# Fitting a minibinder to a molybdenum cofactor guanylyltransferase

Let us begin with an isoleucine. It sits on a helix of our target, the molybdenum cofactor guanylyltransferase of Notoacmeibacter, with a leucine one turn away and charged side chains around it. Our starting design, a 77-residue minibinder, laid two helices over this patch. Every structure here was a computer model and every binding effect a prediction drawn from such models, with nothing measured.

Here is the target: MQPAGIILAGGEARRMGGRDKPLLELAGKPLMGHIVERLSPQVSSLAISANGDPERFSRFALPVLPDDTPMGPLSGVLSGMDWAASLENPPRQIVTIAGDTPFVPRDLVLRFDIAAEGEAERIVLATSNGRRHPTICLWPVSLRHALRRWLAESESSKVLGFIHRHDFSLADFQTAEDADPFFNINTPEDLEAARIRAEDES

And here is the starting binder: QDELYDEILDLMRERRRRQRRARAADGDDDDDDDYYSEEDLARDERILRKVLKRRQGARFNEERYEELLRALRRDRQ

In silico complex, binder last:
Amino acid sequence: MQPAGIILAGGEARRMGGRDKPLLELAGKPLMGHIVERLSPQVSSLAISANGDPERFSRFALPVLPDDTPMGPLSGVLSGMDWAASLENPPRQIVTIAGDTPFVPRDLVLRFDIAAEGEAERIVLATSNGRRHPTICLWPVSLRHALRRWLAESESSKVLGFIHRHDFSLADFQTAEDADPFFNINTPEDLEAARIRAEDES
Amino acid sequence: QDELYDEILDLMRERRRRQRRARAADGDDDDDDDYYSEEDLARDERILRKVLKRRQGARFNEERYEELLRALRRDRQ
Repeated sequence: MQPAGIILAGGEARRMGGRDKPLLELAGKPLMGHIVERLSPQVSSLAISANGDPERFSRFALPVLPDDTPMGPLSGVLSGMDWAASLENPPRQIVTIAGDTPFVPRDLVLRFDIAAEGEAERIVLATSNGRRHPTICLWPVSLRHALRRWLAESESSKVLGFIHRHDFSLADFQTAEDADPFFNINTPEDLEAARIRAEDES
Repeated sequence: QDELYDEILDLMRERRRRQRRARAADGDDDDDDDYYSEEDLARDERILRKVLKRRQGARFNEERYEELLRALRRDRQ
């Protein structure tokens, strides 16, 4: 069974002028729209994890999972695991992606499956161009109980701290050139660079 | 469907090249750089079967899977 997908759209995604980065326009559609288009074919179900008013994402017609805790990305991951476990046909895994990564690979889940070596109980952590991307992972749903305890007992919200306590592997997405698939939008210059890249790819 | 097998083959070859580079960086003599061991091959065969069955289910084609394995075995050079 394919994993369920969780787009992490809360918290740190609000750097550009106090606006939600996933709703910024790129090549005629919001960043969230690019992510949904690329990730939806790879997952069995898709949801958005976000703080605040869910109506701002209503046009995507996806469940919005509330993330009321300021515990960083792991609280969104836990909400996603709990949601996936509640589905009528629960997947064994979820895949997470940050809401500011519009060029997410169309083979993300395939590469994760290979890096996991077919093991359903292994975390896979994405890397590209020498960087680890803790918000871009494949997670066993079975870890939700351990993650809940970690968040309750730990002062740290560091994703890598949790990952390193469990069986995990790396999936490397390094390309020979410019095209980091996990390029994220943090500044107006980033958005302009992304616009140029999107036009060249069209 | 056929594009999946080609994509997987390319990804397994890429994974293999990264493993070679990682072993070379350990500072051993050149002999270790060539090794795609029988143990490595058996692991890759297990991975391929699991990944393909998960993604294709009832459409899993044993003949195409064996073609893929032959290609990987030739890459042991």

The isoleucine is the target's Ile114, and the leucine is Leu110. Each candidate carried one mutation in the binder and was compared with the best design so far, which we will call the reference.

## p.Gln77Arg

First, p.Gln77Arg and predicted binding to the target: essentially no change. This was the binder's last residue, on a loop, and neither glutamine nor arginine made lasting contact with the target. The added charge had no evident partner, and the starting design remained the reference.

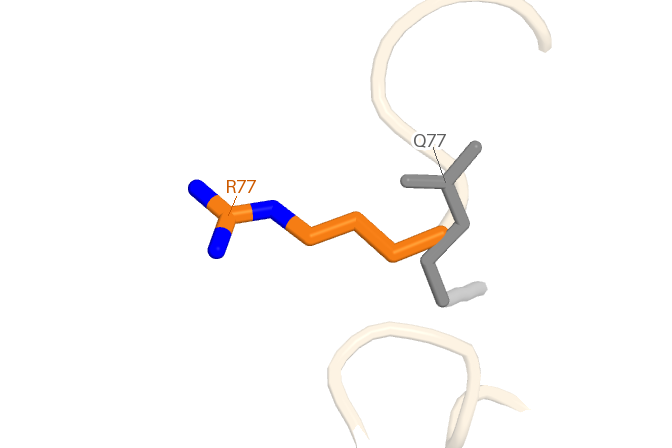
The p.Gln77Arg site, with the old side chain in gray and the new in orange; target residues, blue in these close-ups, are too distant to appear. These views use one predicted model apiece and draw its polar contacts as dashes; the discussion ignores those that don't recur across predictions.

## p.Lys50Arg

What p.Lys50Arg produced was nearly unaltered predicted binding. On the binder's second helix, Lys50 had rested against the target's Gly118 and formed a salt bridge with Glu119. Arginine kept both interactions and added a hydrogen bond to the backbone of Glu117. Either positive side chain seemed to suit this acidic loop, and lysine stayed.

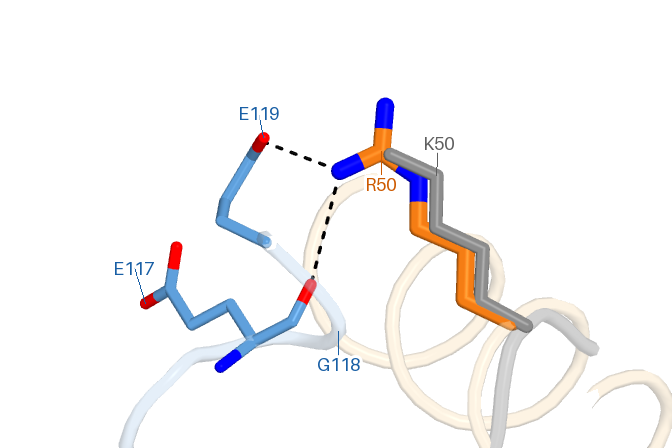
The p.Lys50Arg mutation beside the target's Glu117, Gly118 and Glu119.

## p.Arg18Tyr

With p.Arg18Tyr, the binder's modelled hold was about the same. Arg18, on the first helix, had met the target's Asp172 through packing, a salt bridge and a backbone hydrogen bond, while lying close to the like-charged Arg111. Tyrosine only grazed Asp172 and Gln174, and the binder's Arg54 lost its hydrogen bond to Gly118. Perhaps relief from repulsion offset the losses. The reference kept arginine.

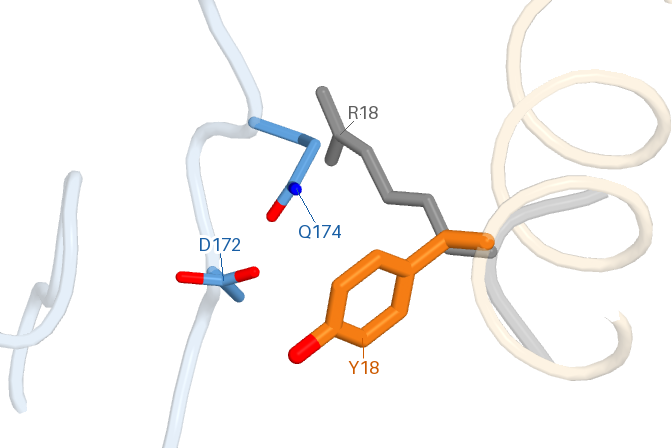
The p.Arg18Tyr mutation near the target's Asp172 and Gln174, with the old binder superimposed on the new pose.

## p.Val51Gln

When p.Val51Gln came in, we saw looser predicted binding. Val51, on the second helix, had nestled against the target's Asp113 and Ile114. With glutamine, the model could not place the binder reliably, so we have no new contacts to read. A longer, polar side chain probably made a poor cover for the isoleucine, and valine stayed.

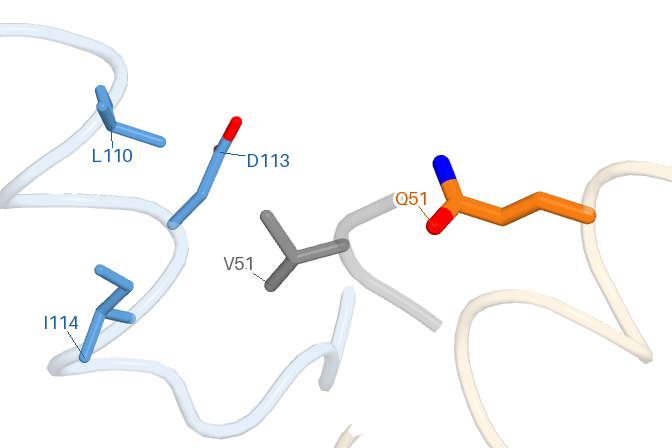
The p.Val51Gln variant overlaid on the earlier pose, near the target's Leu110, Asp113 and Ile114.

## p.Ile47Thr

The p.Ile47Thr form was predicted to grip the target more tightly. One turn before Val51, the binder's Ile47 had leaned on the target's Glu117, and threonine touched both Glu117 and Ile114. Elsewhere, the binder's Arg18 reached Gln174, while Arg15 gave up a salt bridge with Glu117. Threonine keeps isoleucine's branched shape but is smaller and partly polar, which may suit the border between a hydrophobic patch and an acidic loop. This became the reference.

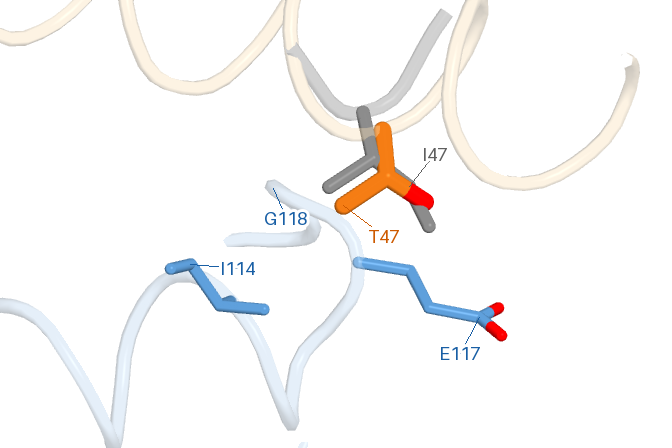
The p.Ile47Thr mutation beside the target's Ile114, Glu117 and Gly118.

## p.Val51Glu

For p.Val51Glu, the direction of predicted binding was steeply downward. In the new reference, Val51 lay against the target's Asp113, and glutamate left the complex without a dependable pose. Like glutamine, it was long and polar where a compact hydrocarbon had been, and a negative charge beside Asp113 plausibly made matters worse. Valine was retained.

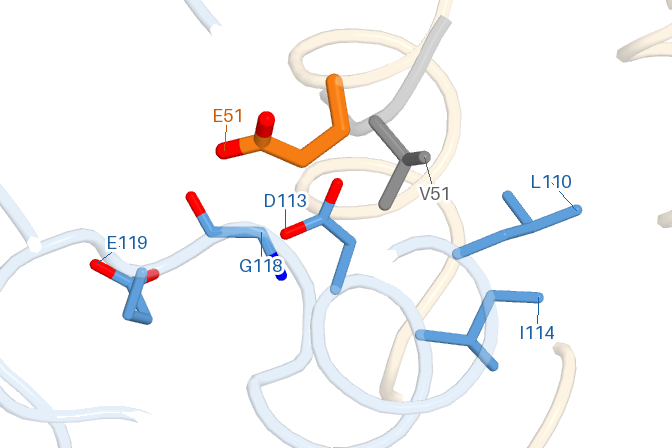
The p.Val51Glu variant overlaid on the earlier pose, with the target's Leu110, Asp113, Ile114, Gly118 and Glu119.

## p.Leu11Phe

What p.Leu11Phe gave us was weaker computed binding. Leu11, on the binder's first helix, sat at the heart of the patch, against the target's Leu110, Arg111 and Ile114. The phenylalanine version had no trustworthy placement. Both side chains are hydrophobic, so the likelier trouble was fitting a large, rigid ring into that space. We kept the reference.

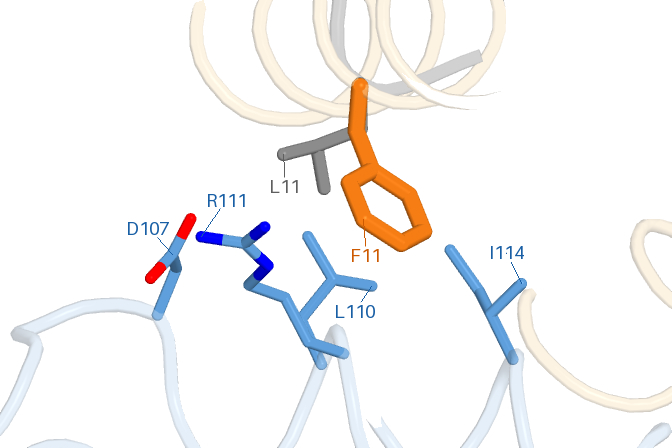
The p.Leu11Phe mutation among the target's Asp107, Leu110, Arg111 and Ile114.

## p.Thr47Glu

With p.Thr47Glu, the predicted hold loosened sharply. The binder's Thr47 had fitted against the target's Ile114 and Glu117, whereas glutamate yielded no convincing arrangement of the complex. We can suspect that a carboxylate was unwelcome beside both a hydrophobic residue and another acid. Threonine stayed.

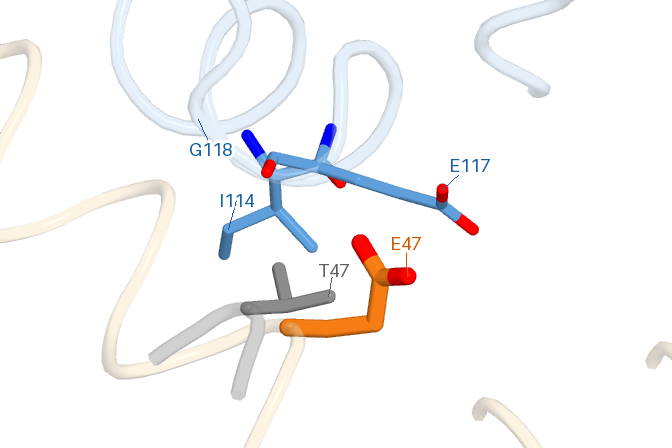
The p.Thr47Glu variant overlaid on the earlier pose, near the target's Ile114, Glu117 and Gly118.

## p.Thr47Asn

On introducing p.Thr47Asn, we saw much looser predicted binding. Again the pose was uncertain, with nothing reliable replacing threonine's contacts with the target's Ile114 and Glu117. Asparagine is neutral, so charge alone could not account for this position. Isoleucine and threonine both branch at the beta carbon and carry a methyl group there, features that glutamate and asparagine lack. That shape may be what mattered, and Thr47 remained.

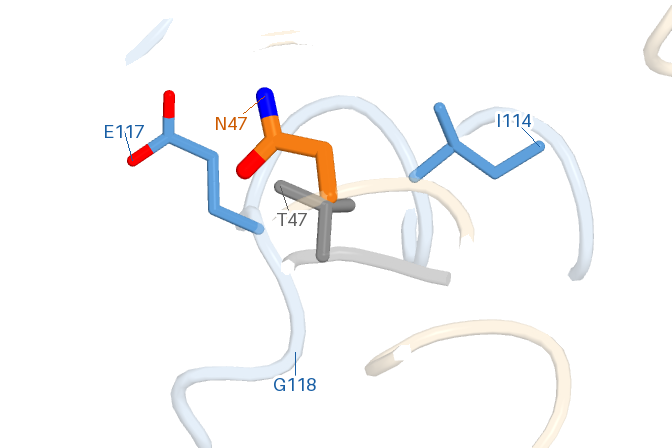
The p.Thr47Asn variant overlaid on the earlier pose, beside the target's Ile114, Glu117 and Gly118.

## p.Leu11Ile

The p.Leu11Ile form gripped the target more tightly in the prediction. Isoleucine touched the same target residues as leucine: Leu110, Arg111 and Ile114. The differences appeared on the binder's second helix, where Arg43 gained a salt bridge with Glu117 and Val51 regained contact with Ile114. Moving a branch without adding phenylalanine's bulk may have let both helices settle better. This candidate, carrying Ile11 and Thr47, became the reference.

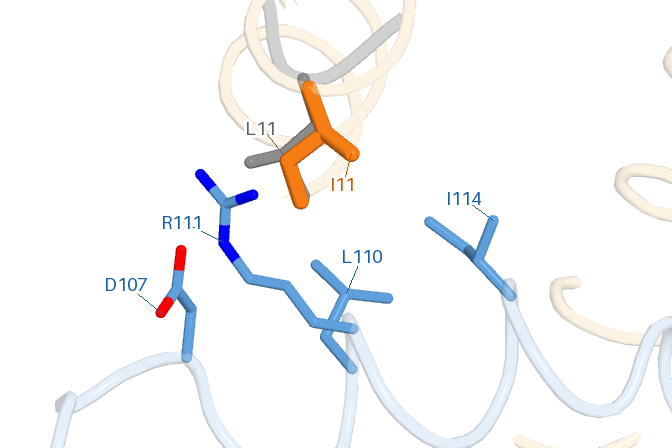
The p.Leu11Ile mutation among the target's Asp107, Leu110, Arg111 and Ile114.

## p.Glu14Arg

Next, p.Glu14Arg and predicted binding: the direction was downward. Glu14, on the binder's first helix, had formed a salt bridge with the target's Arg111. The mutation put a positive charge near that same arginine. Trading attraction for repulsion is the natural explanation, and glutamate was kept.

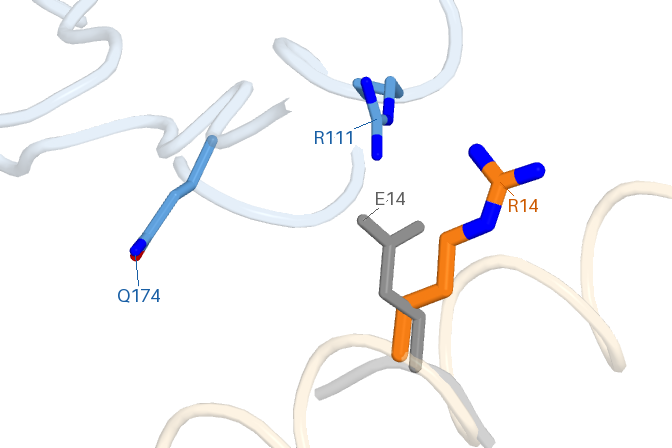
The p.Glu14Arg mutation near the target's Arg111 and Gln174.

## p.Met12Gln

What p.Met12Gln produced was weaker predicted binding. By now Met12, on the first helix, only brushed the target's Ile114. Glutamine made no consistent contact, and the binder adopted a different pose. So light a touch hardly explains the result, although methionine might have helped support the binder's own shape. It stayed in the reference.

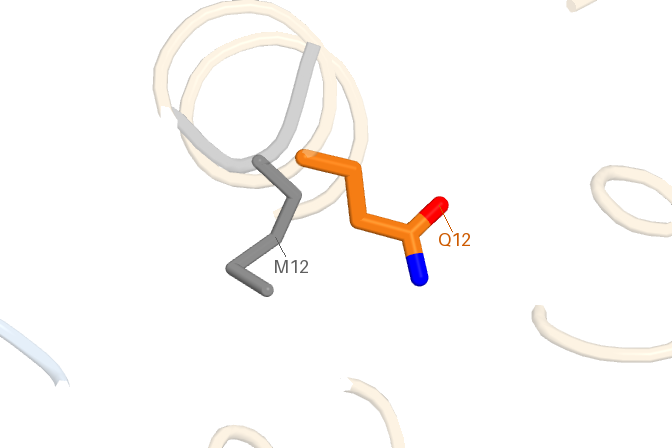
The p.Met12Gln site, with the old binder superimposed on the new pose and no target residue near enough to draw.

## p.Arg18Glu

With p.Arg18Glu, the modelled hold was largely unchanged. The binder's Arg18 had lain against the target's Asp172 and Gln174, forming a salt bridge with the former and a hydrogen bond to the backbone of the latter. Glutamate still touched Gln174 but brought a like charge near Asp172. Taken with the tyrosine result, this suggests that Arg18 contributed less than its contacts implied. The reference stood.

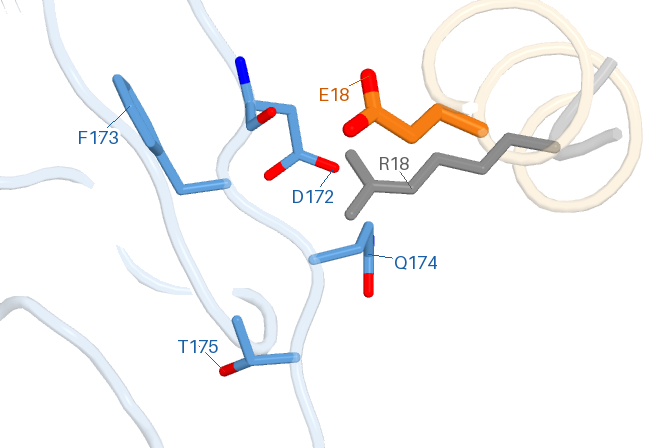
The p.Arg18Glu mutation alongside the target's Asp172, Phe173, Gln174 and Thr175.

## p.Arg55Trp

When p.Arg55Trp was introduced, we saw far tighter predicted binding. On the second helix, Arg55 had touched the target's Leu110 and formed a salt bridge with Asp113. Tryptophan covered Val109 as well as Leu110, and made a hydrogen bond to Asp113. On the binder's first helix, Ile8 gained contact with Ile114, and Glu7 settled against Leu110, near the like-charged Asp107.

Why might this work? The indole ring offers a broad hydrophobic face together with a hydrogen-bond donor, so it could bury more of the patch while still satisfying the aspartate. Trp55 joined Ile11 and Thr47 in the reference.

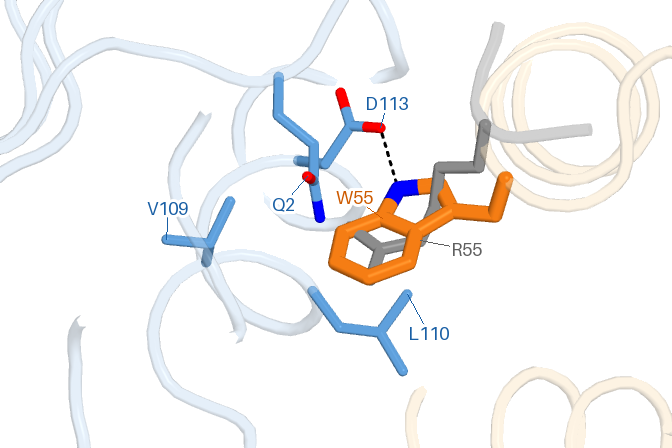
The p.Arg55Trp mutation with the target's Gln2, Val109, Leu110 and Asp113.

## p.Asp6Ala

The p.Asp6Ala form was predicted to grip the target less tightly. At this position, early in the binder's first helix, neither aspartate nor alanine kept up any contact with the target. The interface therefore offers no explanation, and we kept Asp6.

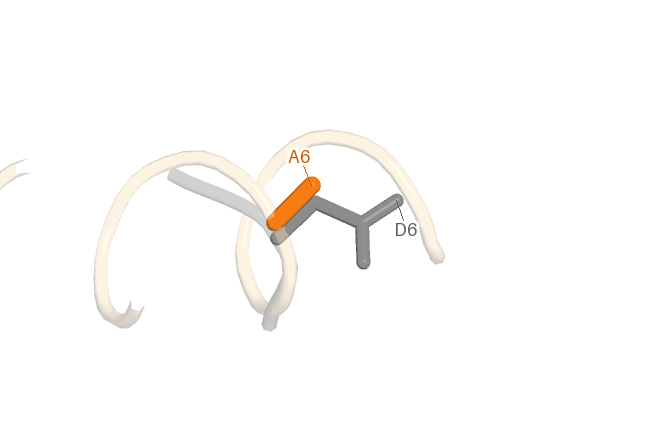
The p.Asp6Ala site, with no target residue close enough to be shown.

## p.Glu7Ala

For p.Glu7Ala, predicted binding went sharply downward. The binder's Glu7 had sat near the target's Asp107, a like charge, but it had also pressed against Leu110. Alanine made no stable contact, and the pose shifted. The binder's Ile11 left Leu110, Glu14 lost its salt bridge with Arg111, and Arg43 no longer rested on Glu117.

Further along the binder, Arg64, Glu67 and Leu68 picked up the target's Pro41, Arg106 and Asp107, respectively, without making up the loss. Glutamate's packing apparently outweighed its awkward charge, and it stayed.

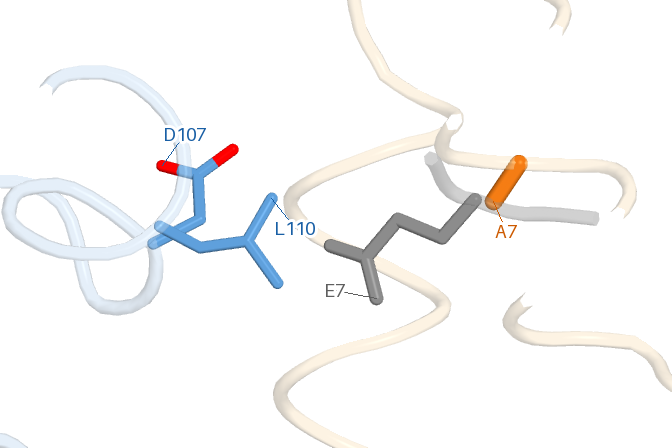
The p.Glu7Ala mutation near the target's Asp107 and Leu110.

## p.Asp44Leu

What p.Asp44Leu brought was much weaker computed binding. Asp44, on the binder's second helix, had no persistent contact with the target, yet the leucine version could not be positioned with any certainty. The contacts do not account for this; an effect on the binder's own fold is only a guess. Aspartate was retained.

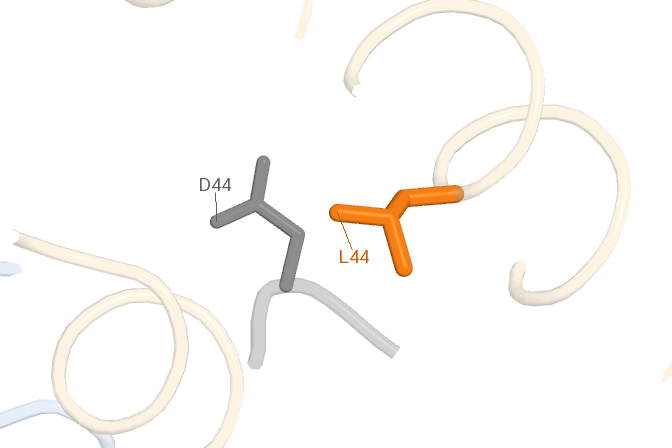
The p.Asp44Leu variant overlaid on the earlier pose, with no target residue within drawing range.

## p.Arg15Ala

With p.Arg15Ala, the predicted hold loosened greatly. From the first helix, Arg15 had stretched across the target's Ala115 to form a hydrogen bond with the backbone of Leu170, on a strand. The alanine candidate had no well-defined pose. A methyl group can neither reach that far nor donate a hydrogen bond, so an anchor was probably lost. Arginine stayed.

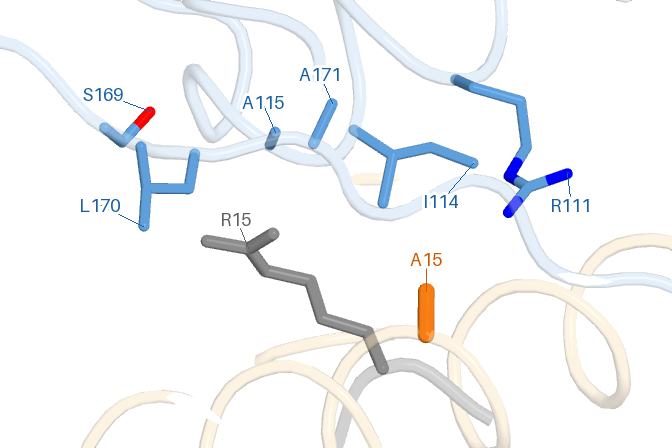
The p.Arg15Ala mutation with the target's Arg111, Ile114, Ala115, Ser169, Leu170 and Ala171.

## p.Leu11Ile + p.Ile47Thr + p.Arg55Trp

The best design overall carried these three mutations. Its interface was modelled with confidence, and its predicted binding was far stronger than that of the starting design.

Here is its sequence: QDELYDEILDIMRERRRRQRRARAADGDDDDDDDYYSEEDLARDERTLRKVLKRWQGARFNEERYEELLRALRRDRQ

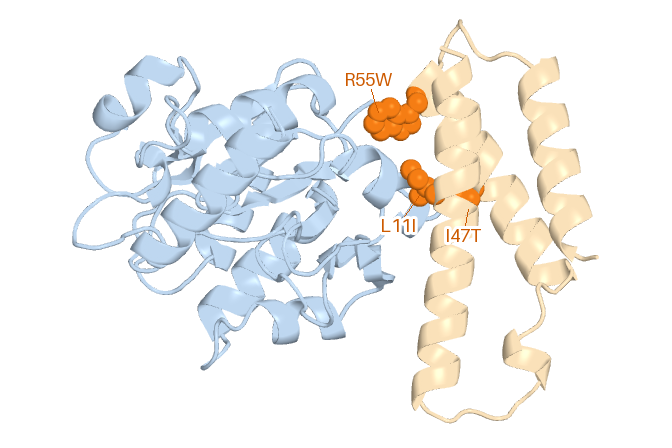
The whole final complex, with the target in pale blue, the binder in pale orange and the side chains that differ from the start as orange spheres.

So what does this target want from a binder? The predictions favored close coverage of its Val109, Leu110 and Ile114, with the binder's Leu4 and Ile8 sharing in that cover. They favored isoleucine at binder position 11, a small branched threonine at 47, a compact valine at 51, and at 55 a tryptophan that combined hydrophobic packing with a hydrogen bond to the target's Asp113.

Around that core, they favored keeping the binder's Glu14 opposite Arg111, Arg15 reaching the backbone of Leu170, and Glu7 against Leu110. Positive side chains at binder positions 43, 50 and 54 paired with the target's Glu117, Glu119 and Asp113, although only 50 was varied, and it accepted lysine or arginine. Positions 18 and 77 tolerated the changes tried.

The predictions argued against phenylalanine at 11, glutamine or glutamate at 51, asparagine or glutamate at 47, a positive charge at 14, and trimming 7 or 15 to alanine. They also favored leaving the binder's Asp6, Met12 and Asp44 in place, even though these residues touched the target little or not at all.